The target is an NADP-dependent oxidoreductase domain-containing protein from Lipomycetaceae, and the sequence here may be just one domain of it. The site, occupied by a 63-residue minibinder with three helices, combines an aromatic helical patch, several loops and a few strand residues.

Target sequence: MPVDLILGTNNVGPHGKIKTTADLSAILDLYHSLGNKYLDTAYLYPAGYPGESETFLGDLEVTQDGKFVLDTKVRSFEDGAHAADQIYKSVDEQLKRLKVDKVRTLYLHAPDRTVSFEESHKAMNDLYKQGKFERFGISNYQPDEILGFVERAKKYGWVAPCAYEGLYNIFSRRAETELLPIFRKHNIDFYAYSPLASGFFSNIKRNEPPPAGGHFDPTTFNGQFNQGWFFKDALFTAVEELKTVGEKYGISNNAIALRWLRHHSQLSNGDAILVGYSNLGQLKQNLEHLDQGPLPEEIVEVIDKIWDAIEADAPKAAL

Starting binder: SKVERVLATIRRWAEVMGYSEETLEQMIRNFMKKPRPGETTFQTLQRMLVFMVEMREAAEVKE

Backbone model:
Amino acid sequence: MPVDLILGTNNVGPHGKIKTTADLSAILDLYHSLGNKYLDTAYLYPAGYPGESETFLGDLEVTQDGKFVLDTKVRSFEDGAHAADQIYKSVDEQLKRLKVDKVRTLYLHAPDRTVSFEESHKAMNDLYKQGKFERFGISNYQPDEILGFVERAKKYGWVAPCAYEGLYNIFSRRAETELLPIFRKHNIDFYAYSPLASGFFSNIKRNEPPPAGGHFDPTTFNGQFNQGWFFKDALFTAVEELKTVGEKYGISNNAIALRWLRHHSQLSNGDAILVGYSNLGQLKQNLEHLDQGPLPEEIVEVIDKIWDAIEADAPKAAL
Amino acid sequence: SKVERVLATIRRWAEVMGYSEETLEQMIRNFMKKPRPGETTFQTLQRMLVFMVEMREAAEVKE
């Protein structure tokens, strides 16, 4: 079975890249036409404008007749956000925006270490027993914290985590050693975010200024973030090696990245790739790449060699 | 203070991502130049953290 797909919505809303429900509807139609149904959203999406993405999804009634299935994430990234009363308030607001009584996966989006994880887990369990969601998810938690959720589920008979969203791509493979062994032992599905490494594979060259207005433009916050992540000698060398071997087979770096995740990574049955897009054409291209099957063995060997060279420079798997 | 705590969280993110202190300080200065109307320092930094989350999670590619 190919690794499954989940459609991201983190840039959906009047202040995101997908600015109207008509534009979102076209995205969803394409995605659905290829046999896909899982959607990922969150309280915080799009960044800086919480609720806009969920509102668009609710306005389109995306779950009507079972057409799409929604995953969402509670308000996070503020001290106290995971206190029980704040989790209940978040979910009440989110279900109203989404116009549903239940979602498939409900995530704790990241650790709130100012609130005990036992209090937050109990609140999630209460919502589970109320039928507000089917699957308990976590994201960005450290290995010992993940195991804590597993142990509390056993100890108290509470809902166990069964899904984890985390960073995983050709240039960020620390999850393979730091997280996946836990997921395999405890039946947690792994959903990989950032599959295309923010576009670093494209036309960025070591000794040339990045395109003005582009994803790596150092005059912007986004460009500074991406340069800090990717502008390292080992990573530039890795991109050049990948491009060279890809050109031998006529396969672009983005196609390599997506096909590697789907066919050659450590993702397995039950796991998924979070698919993103800036527009309809980009989604079409990404879905076409994902449908193209395994890579030539030589490319896979280069990818593994690259990881050996860049591992020290890769971000950590969790926060 | 709330400002000190959100800065500590942003610094932990920078450590996770492997950023230099210089890179982080430039990112903070750049973001703080563009507060929204009526945002306090705390609120602007809180929003910066949410943008850092979006950037790490991004599934899209720029053309």

Every structure and every verdict on binding below comes from computation, not experiment. Each round mutates the parent sequence, the best design so far. Mutated residues always belong to the binder, and their contact partners to the target.

Binder Thr9, in the first helix, has no lasting contact with the target. What follows from mutating Thr9 to Lys?

The calculation favors the mutation, and it enters the parent sequence. Lys9 forms a salt bridge with target Asp79 and a hydrogen bond to the Phe77 backbone. Its length and positive charge probably let it engage an acidic loop beyond threonine's reach.

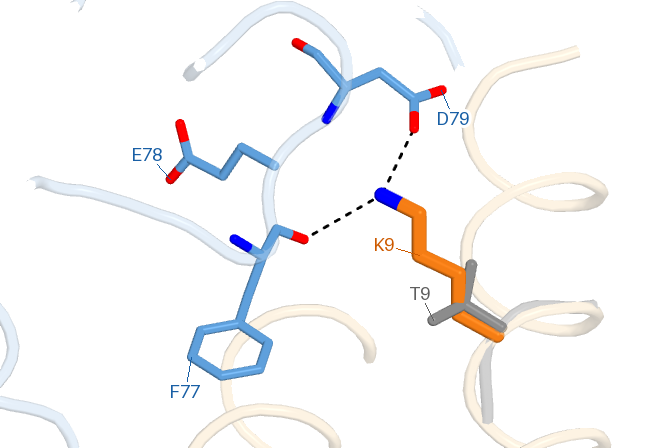
Thr9 to Lys beside target Phe77, Glu78 and Asp79, with the old side chain gray, the new one orange and target residues blue. Only one of the repeated predictions is pictured each time, with dashes for its possible hydrogen bonds; the text goes by what most predictions agree on, which may be fewer bonds.

Met55, in the third helix, rests against target Asn222 and Phe225. How does Met55 to Leu fare?

The ranking hardly moves, so methionine stays. Leucine keeps both partners and adds Phe221, suggesting that either hydrophobic side chain suits this aromatic patch.

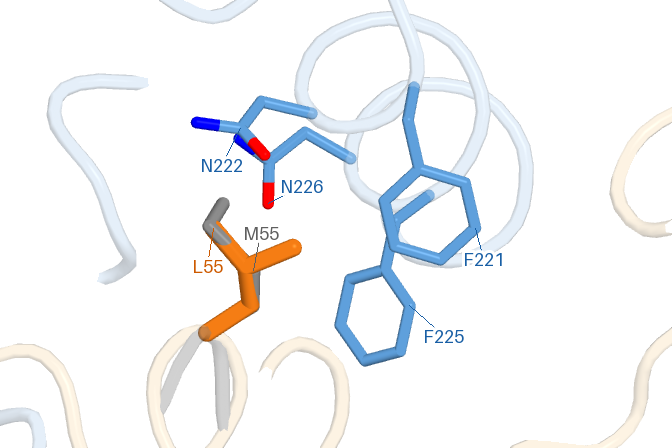
Met55 to Leu, with target Phe221, Asn222 and Phe225.

Binder loop residue Tyr19 touches target Phe225, Gly228 and Trp229 and hydrogen-bonds to the Phe225 backbone. Binder Met55 meets Asn222 and Phe225, while Glu60, in the binder's tail, hydrogen-bonds to Asn11 and lies against Gly276 and Tyr277. What comes of combining Tyr19 to Met, Met55 to Val and Glu60 to Asp?

The combination is neither favored nor disfavored, and is set aside. Met19 loses the hydrogen bond and Trp229, Val55 keeps its neighbors, and Asp60 makes a salt bridge with Lys17 and hydrogen bonds to His215 and Ser278. Gains and losses may cancel.

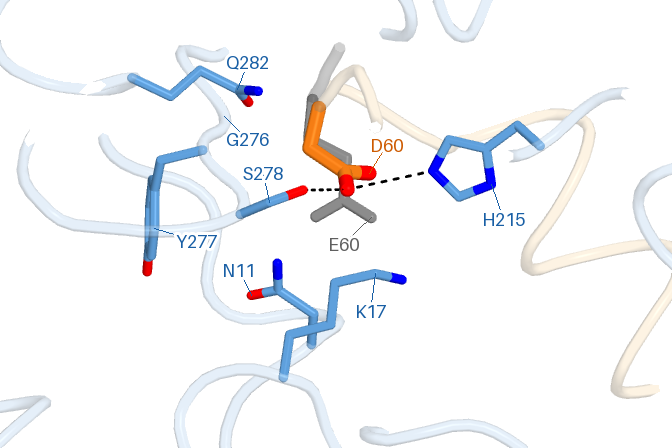
Glu60 to Asp, with target Asn11, Lys17, His215 and Ser278.

Arg56, in the third helix, lies against target Leu167 and Tyr193, hydrogen-bonding to that tyrosine and to the backbones of Lys316 and Ala317. What does Arg56 to Gln do?

It is disfavored by the calculation, and arginine remains. Glutamine touches Tyr193 and Trp229 and bonds to Ser194 through its backbone, but loses Leu167 and arginine's hydrogen bonds. It probably lacks the reach and the array of donors to tie strand and loop together.

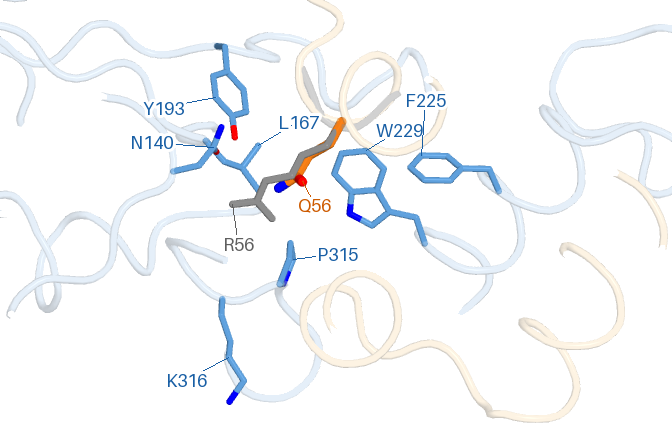
Arg56 to Gln, with target Leu167, Tyr193, Trp229 and Lys316.

Binder loop residue Arg36 hydrogen-bonds to target Gly48 and Tyr49, Glu54 in the third helix to the Ala47 backbone, and tail residue Ala59 to Gly276, backbone to backbone. What if Arg36 to Phe, Glu54 to Leu and Ala59 to Ser are made together?

The result is about level with the parent sequence, which stands. Those hydrogen bonds disappear: Phe36 leans on Gly48 and Tyr49, Leu54 on Leu44, Tyr45, Ala47 and Phe77, and Ser59 on Pro195. Nonpolar contact may compensate for the lost polar bonds.

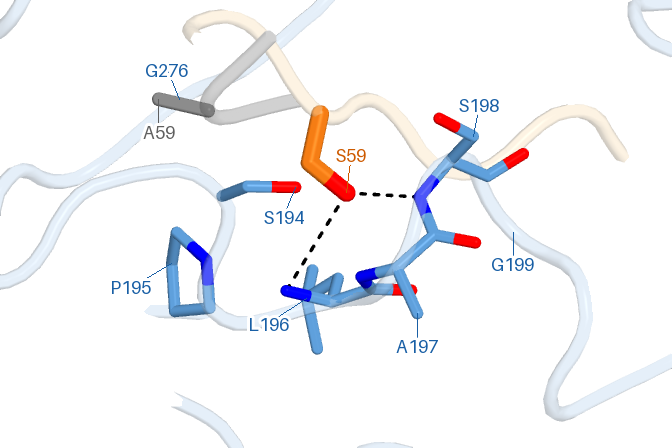
Ala59 to Ser, with target Ser194, Pro195 and Gly276.

Ala59 holds target Gly276 through its backbone. How does Ala59 to Met compare?

The calculation has no real preference, and alanine is retained. Methionine preserves the bond and reaches Asn10 and Leu274. Losses elsewhere, including a salt bridge from binder Glu15 to target Lys316, may offset this.

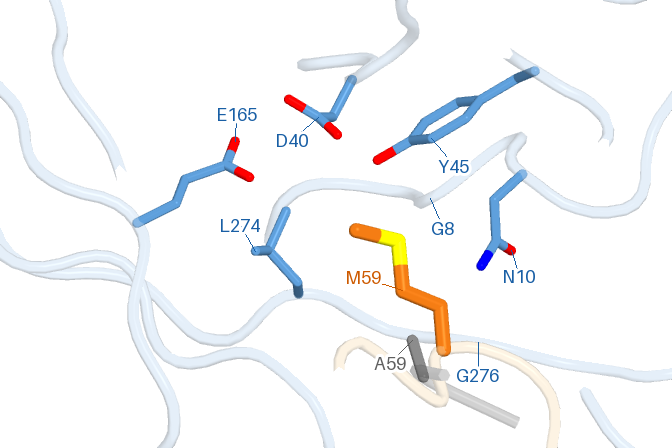
Ala59 to Met, with target Asn10, Leu274 and Gly276.

Ala58, just past the third helix, uses its backbone to hydrogen-bond with target Ser194. What is the effect of Ala58 to Leu?

Little changes in the ranking, and the mutation is dropped. Leucine remains bonded to Ser194 and meets Ser198 and His215. There seems to be room for bulk, but little reward for it.

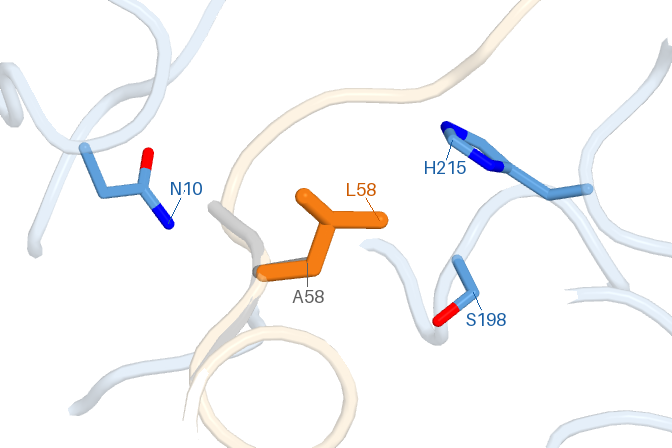
Ala58 to Leu, with target Asn10, Ser198 and His215.

Val50, in the third helix, sits against target Leu44 and Ala47. Where does Val50 to Ile rank?

It roughly ties, leaving valine in place. Isoleucine keeps Ala47 and exchanges Leu44 for Phe77, plausibly an even trade of hydrophobic partners.

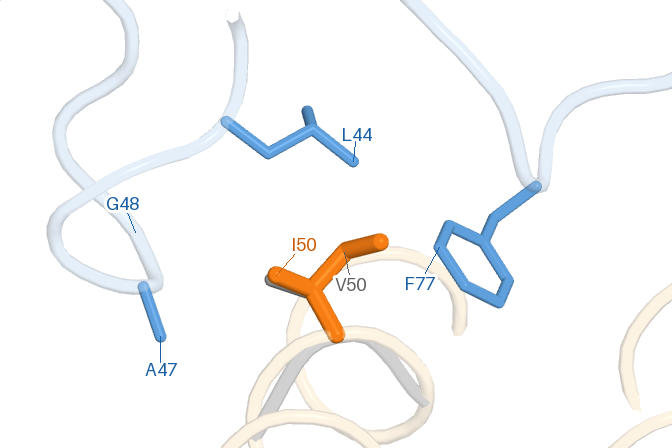
Val50 to Ile, with target Leu44, Ala47 and Phe77.

Glu60 hydrogen-bonds to target Asn11 and touches Gly276 and Tyr277. What does Glu60 to Asp do alone?

Neither acid is favored by the calculation, so glutamate stays. Aspartate again gives up Asn11 for the Lys17 salt bridge and bonds to His215 and Ser278. This polar region apparently offers partners for either length.

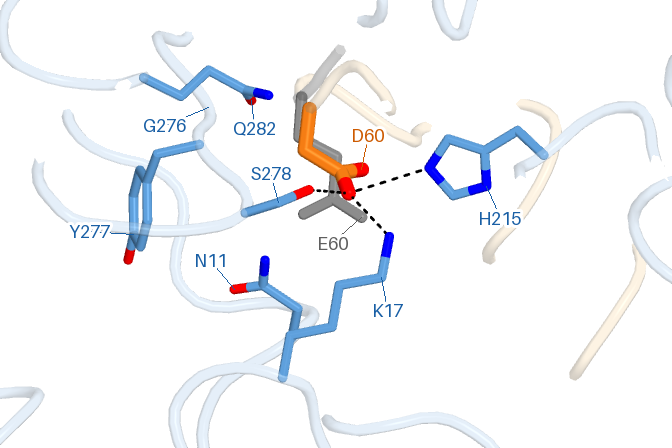
Glu60 to Asp, with target Lys17, His215, Tyr277 and Ser278.

Glu57, ending the third helix, hydrogen-bonds to target Tyr45 and His109 and contacts Tyr193. What happens with Glu57 to Arg?

The outcome is about even, and the parent sequence is unchanged. Arginine bonds to Tyr45 and Ser139 and forms a salt bridge with Glu165, but also approaches the positive Lys73. With both charges nearby, attraction and repulsion may balance.

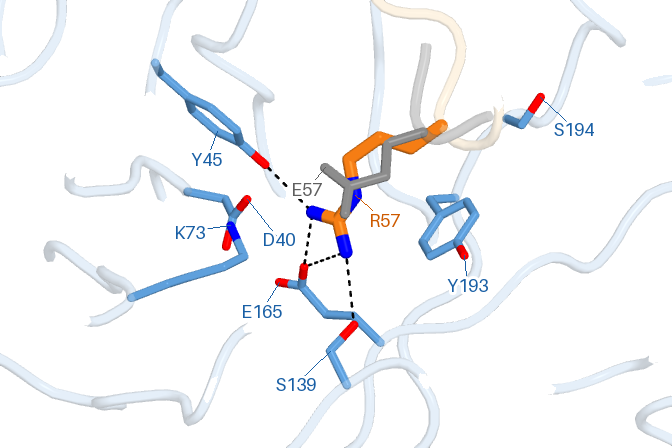
Glu57 to Arg, with target Tyr45, Lys73, Ser139 and Glu165.

Asn30, in the second helix, touches target Gln224. In the tail, Val61 contacts Leu196 and Asn254 and bonds to Gln282 through its backbone, while Glu63 only grazes Gln282 and Gln285. How does a round of Asn30 to Asp, Val61 to Pro and Glu63 to Pro turn out?

It makes no clear difference, and none is kept. Asp30 hydrogen-bonds to Gln224, Pro61 meets Ser198, and Pro63 touches Lys17 and makes a backbone bond to Asn222. The tail seems able to lie in different places at similar cost.

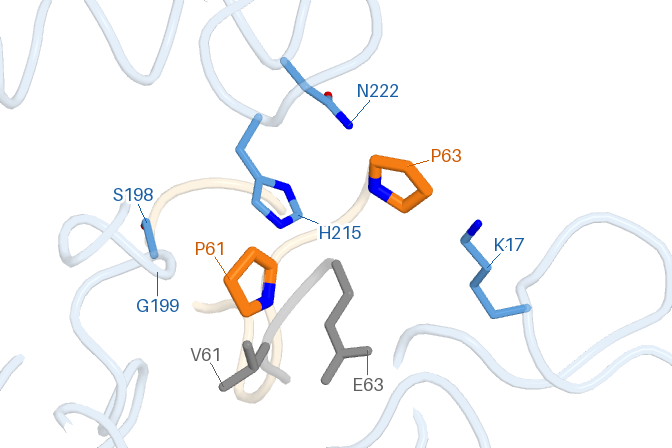
Val61 to Pro and Glu63 to Pro near target Lys17, Ser198 and Asn222, with the old binder laid onto the new pose.

Ala59 still has its backbone bond to target Gly276. What about Ala59 to Phe?

The calculation rates the two about equally, so alanine continues. The bond survives, and phenylalanine contacts Gly8, Asn10, Tyr193 and Leu274. As with methionine, binder Glu15 loses its salt bridge, and filling this space appears to bring no net benefit.

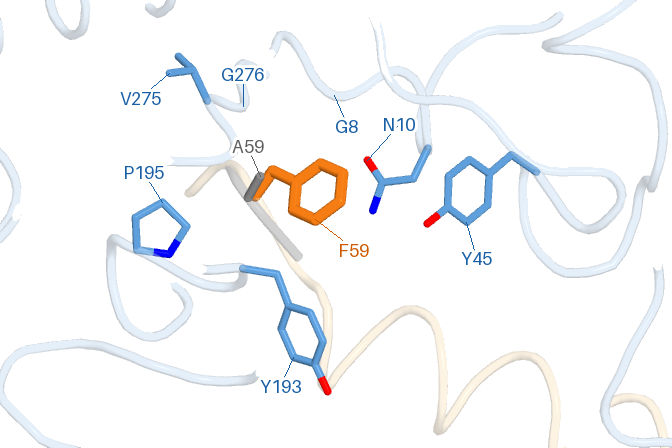
Ala59 to Phe, with target Gly8, Asn10, Tyr193 and Gly276.

Trp13, in the first helix, leans on target Leu319. Binder Tyr19 contacts Phe225, Gly228 and Trp229, and binder Met55 contacts Asn222 and Phe225. What results from Trp13 to Val, Tyr19 to Ile and Met55 to Leu together?

This set is favored by the calculation, and all three join the parent sequence. Val13 only brushes Leu319, Ile19 keeps Phe225 and Gly228 without tyrosine's hydrogen bond, and Leu55 adds Phe221. Elsewhere, binder Val16 meets target Lys316, binder Val50 meets Phe77, and the backbone of binder Gly18 bonds to Lys232.

Smaller side chains may let the binder settle differently, but these new contacts also appear in rounds that tie, so they do not explain the gain. No single mutation earns the credit, and Leu55 alone makes no clear difference.

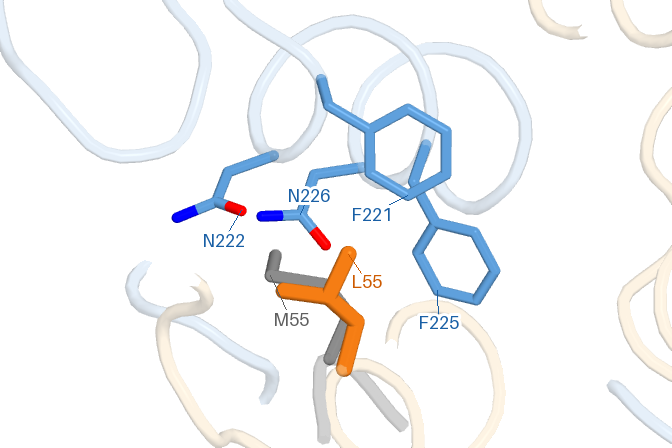
Met55 to Leu, with target Phe221, Asn222, Phe225 and Asn226.

Arg12, in the first helix, now sits near target Lys316, another positive residue. How does Arg12 to Lys perform?

It ranks much the same and is not adopted. Lysine has no persistent target partner, which suggests that any repulsion it relieves is minor.

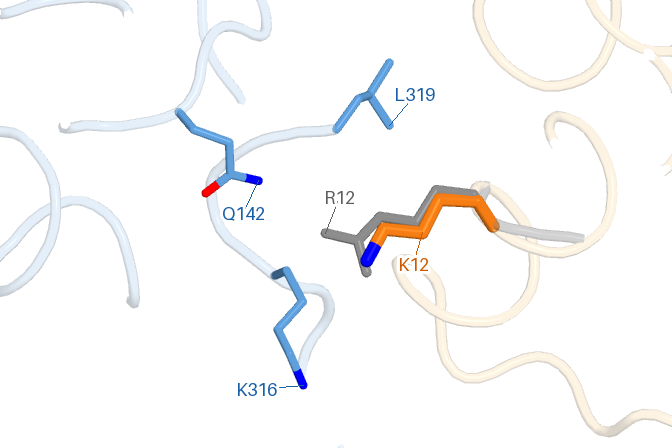
Arg12 to Lys, with target Gln142, Lys316 and Leu319.

In the current parent sequence, Ala58 rests against target Ser194. What follows from Ala58 to Gly?

The calculation favors glycine, which is carried forward. It only skims Asn10 and Ser194, while binder Asn30 gains a hydrogen bond to target Gln224. Local contacts offer little explanation. Since leucine is tolerated here, backbone freedom at the helix exit is a likelier reason than relief of crowding.

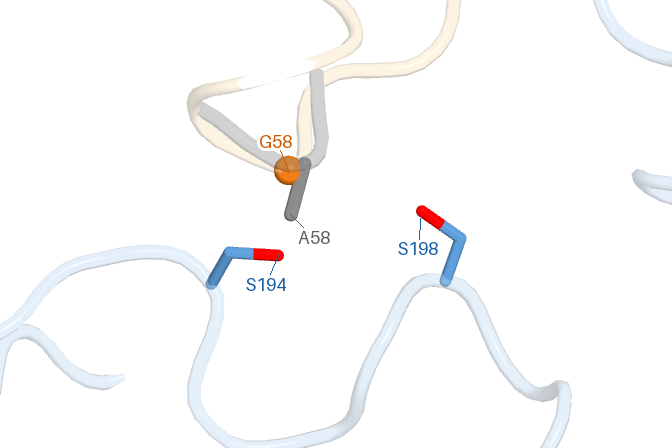
Ala58 to Gly, with target Ser194 and Ser198.

The best design overall carries Thr9 to Lys, Trp13 to Val, Tyr19 to Ile, Met55 to Leu and Ala58 to Gly. The calculation favors it over the start by a large margin and predicts its interface with confidence.

Final binder: SKVERVLAKIRRVAEVMGISEETLEQMIRNFMKKPRPGETTFQTLQRMLVFMVELREGAEVKE

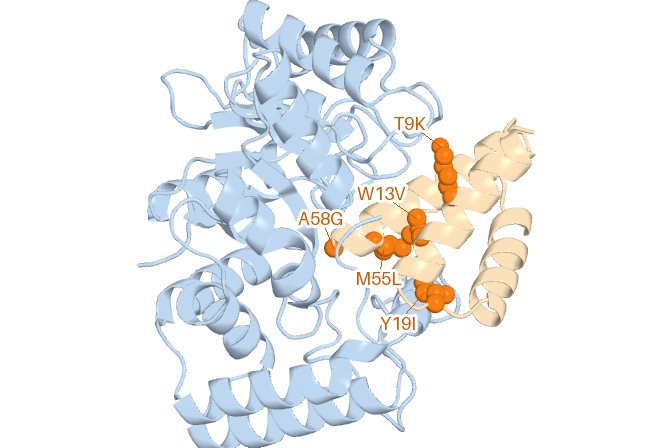
The final complex, with the target pale blue, the binder pale orange and side chains that differ from the start as orange spheres.

Against this target, the predictions favor long positive side chains at two binder positions: Lys9, which joins binder Arg5 at target Asp79, and Arg56, which links target Tyr193 to the backbones of Lys316 and Ala317. Hydrophobic binder residues 17, 19, 27, 31, 48, 51, 52 and 55 cover the patch around target Phe221 and Phe225, though only 19 and 55 are varied here. The predictions also favor aliphatic residues at 13, 19 and 55 as a set, and glycine at 58, while accepting valine or isoleucine at 50 and either acid at 60. They argue against shortening Arg56 to glutamine, and give no reward for extra bulk at 58 or 59, even when it adds contacts.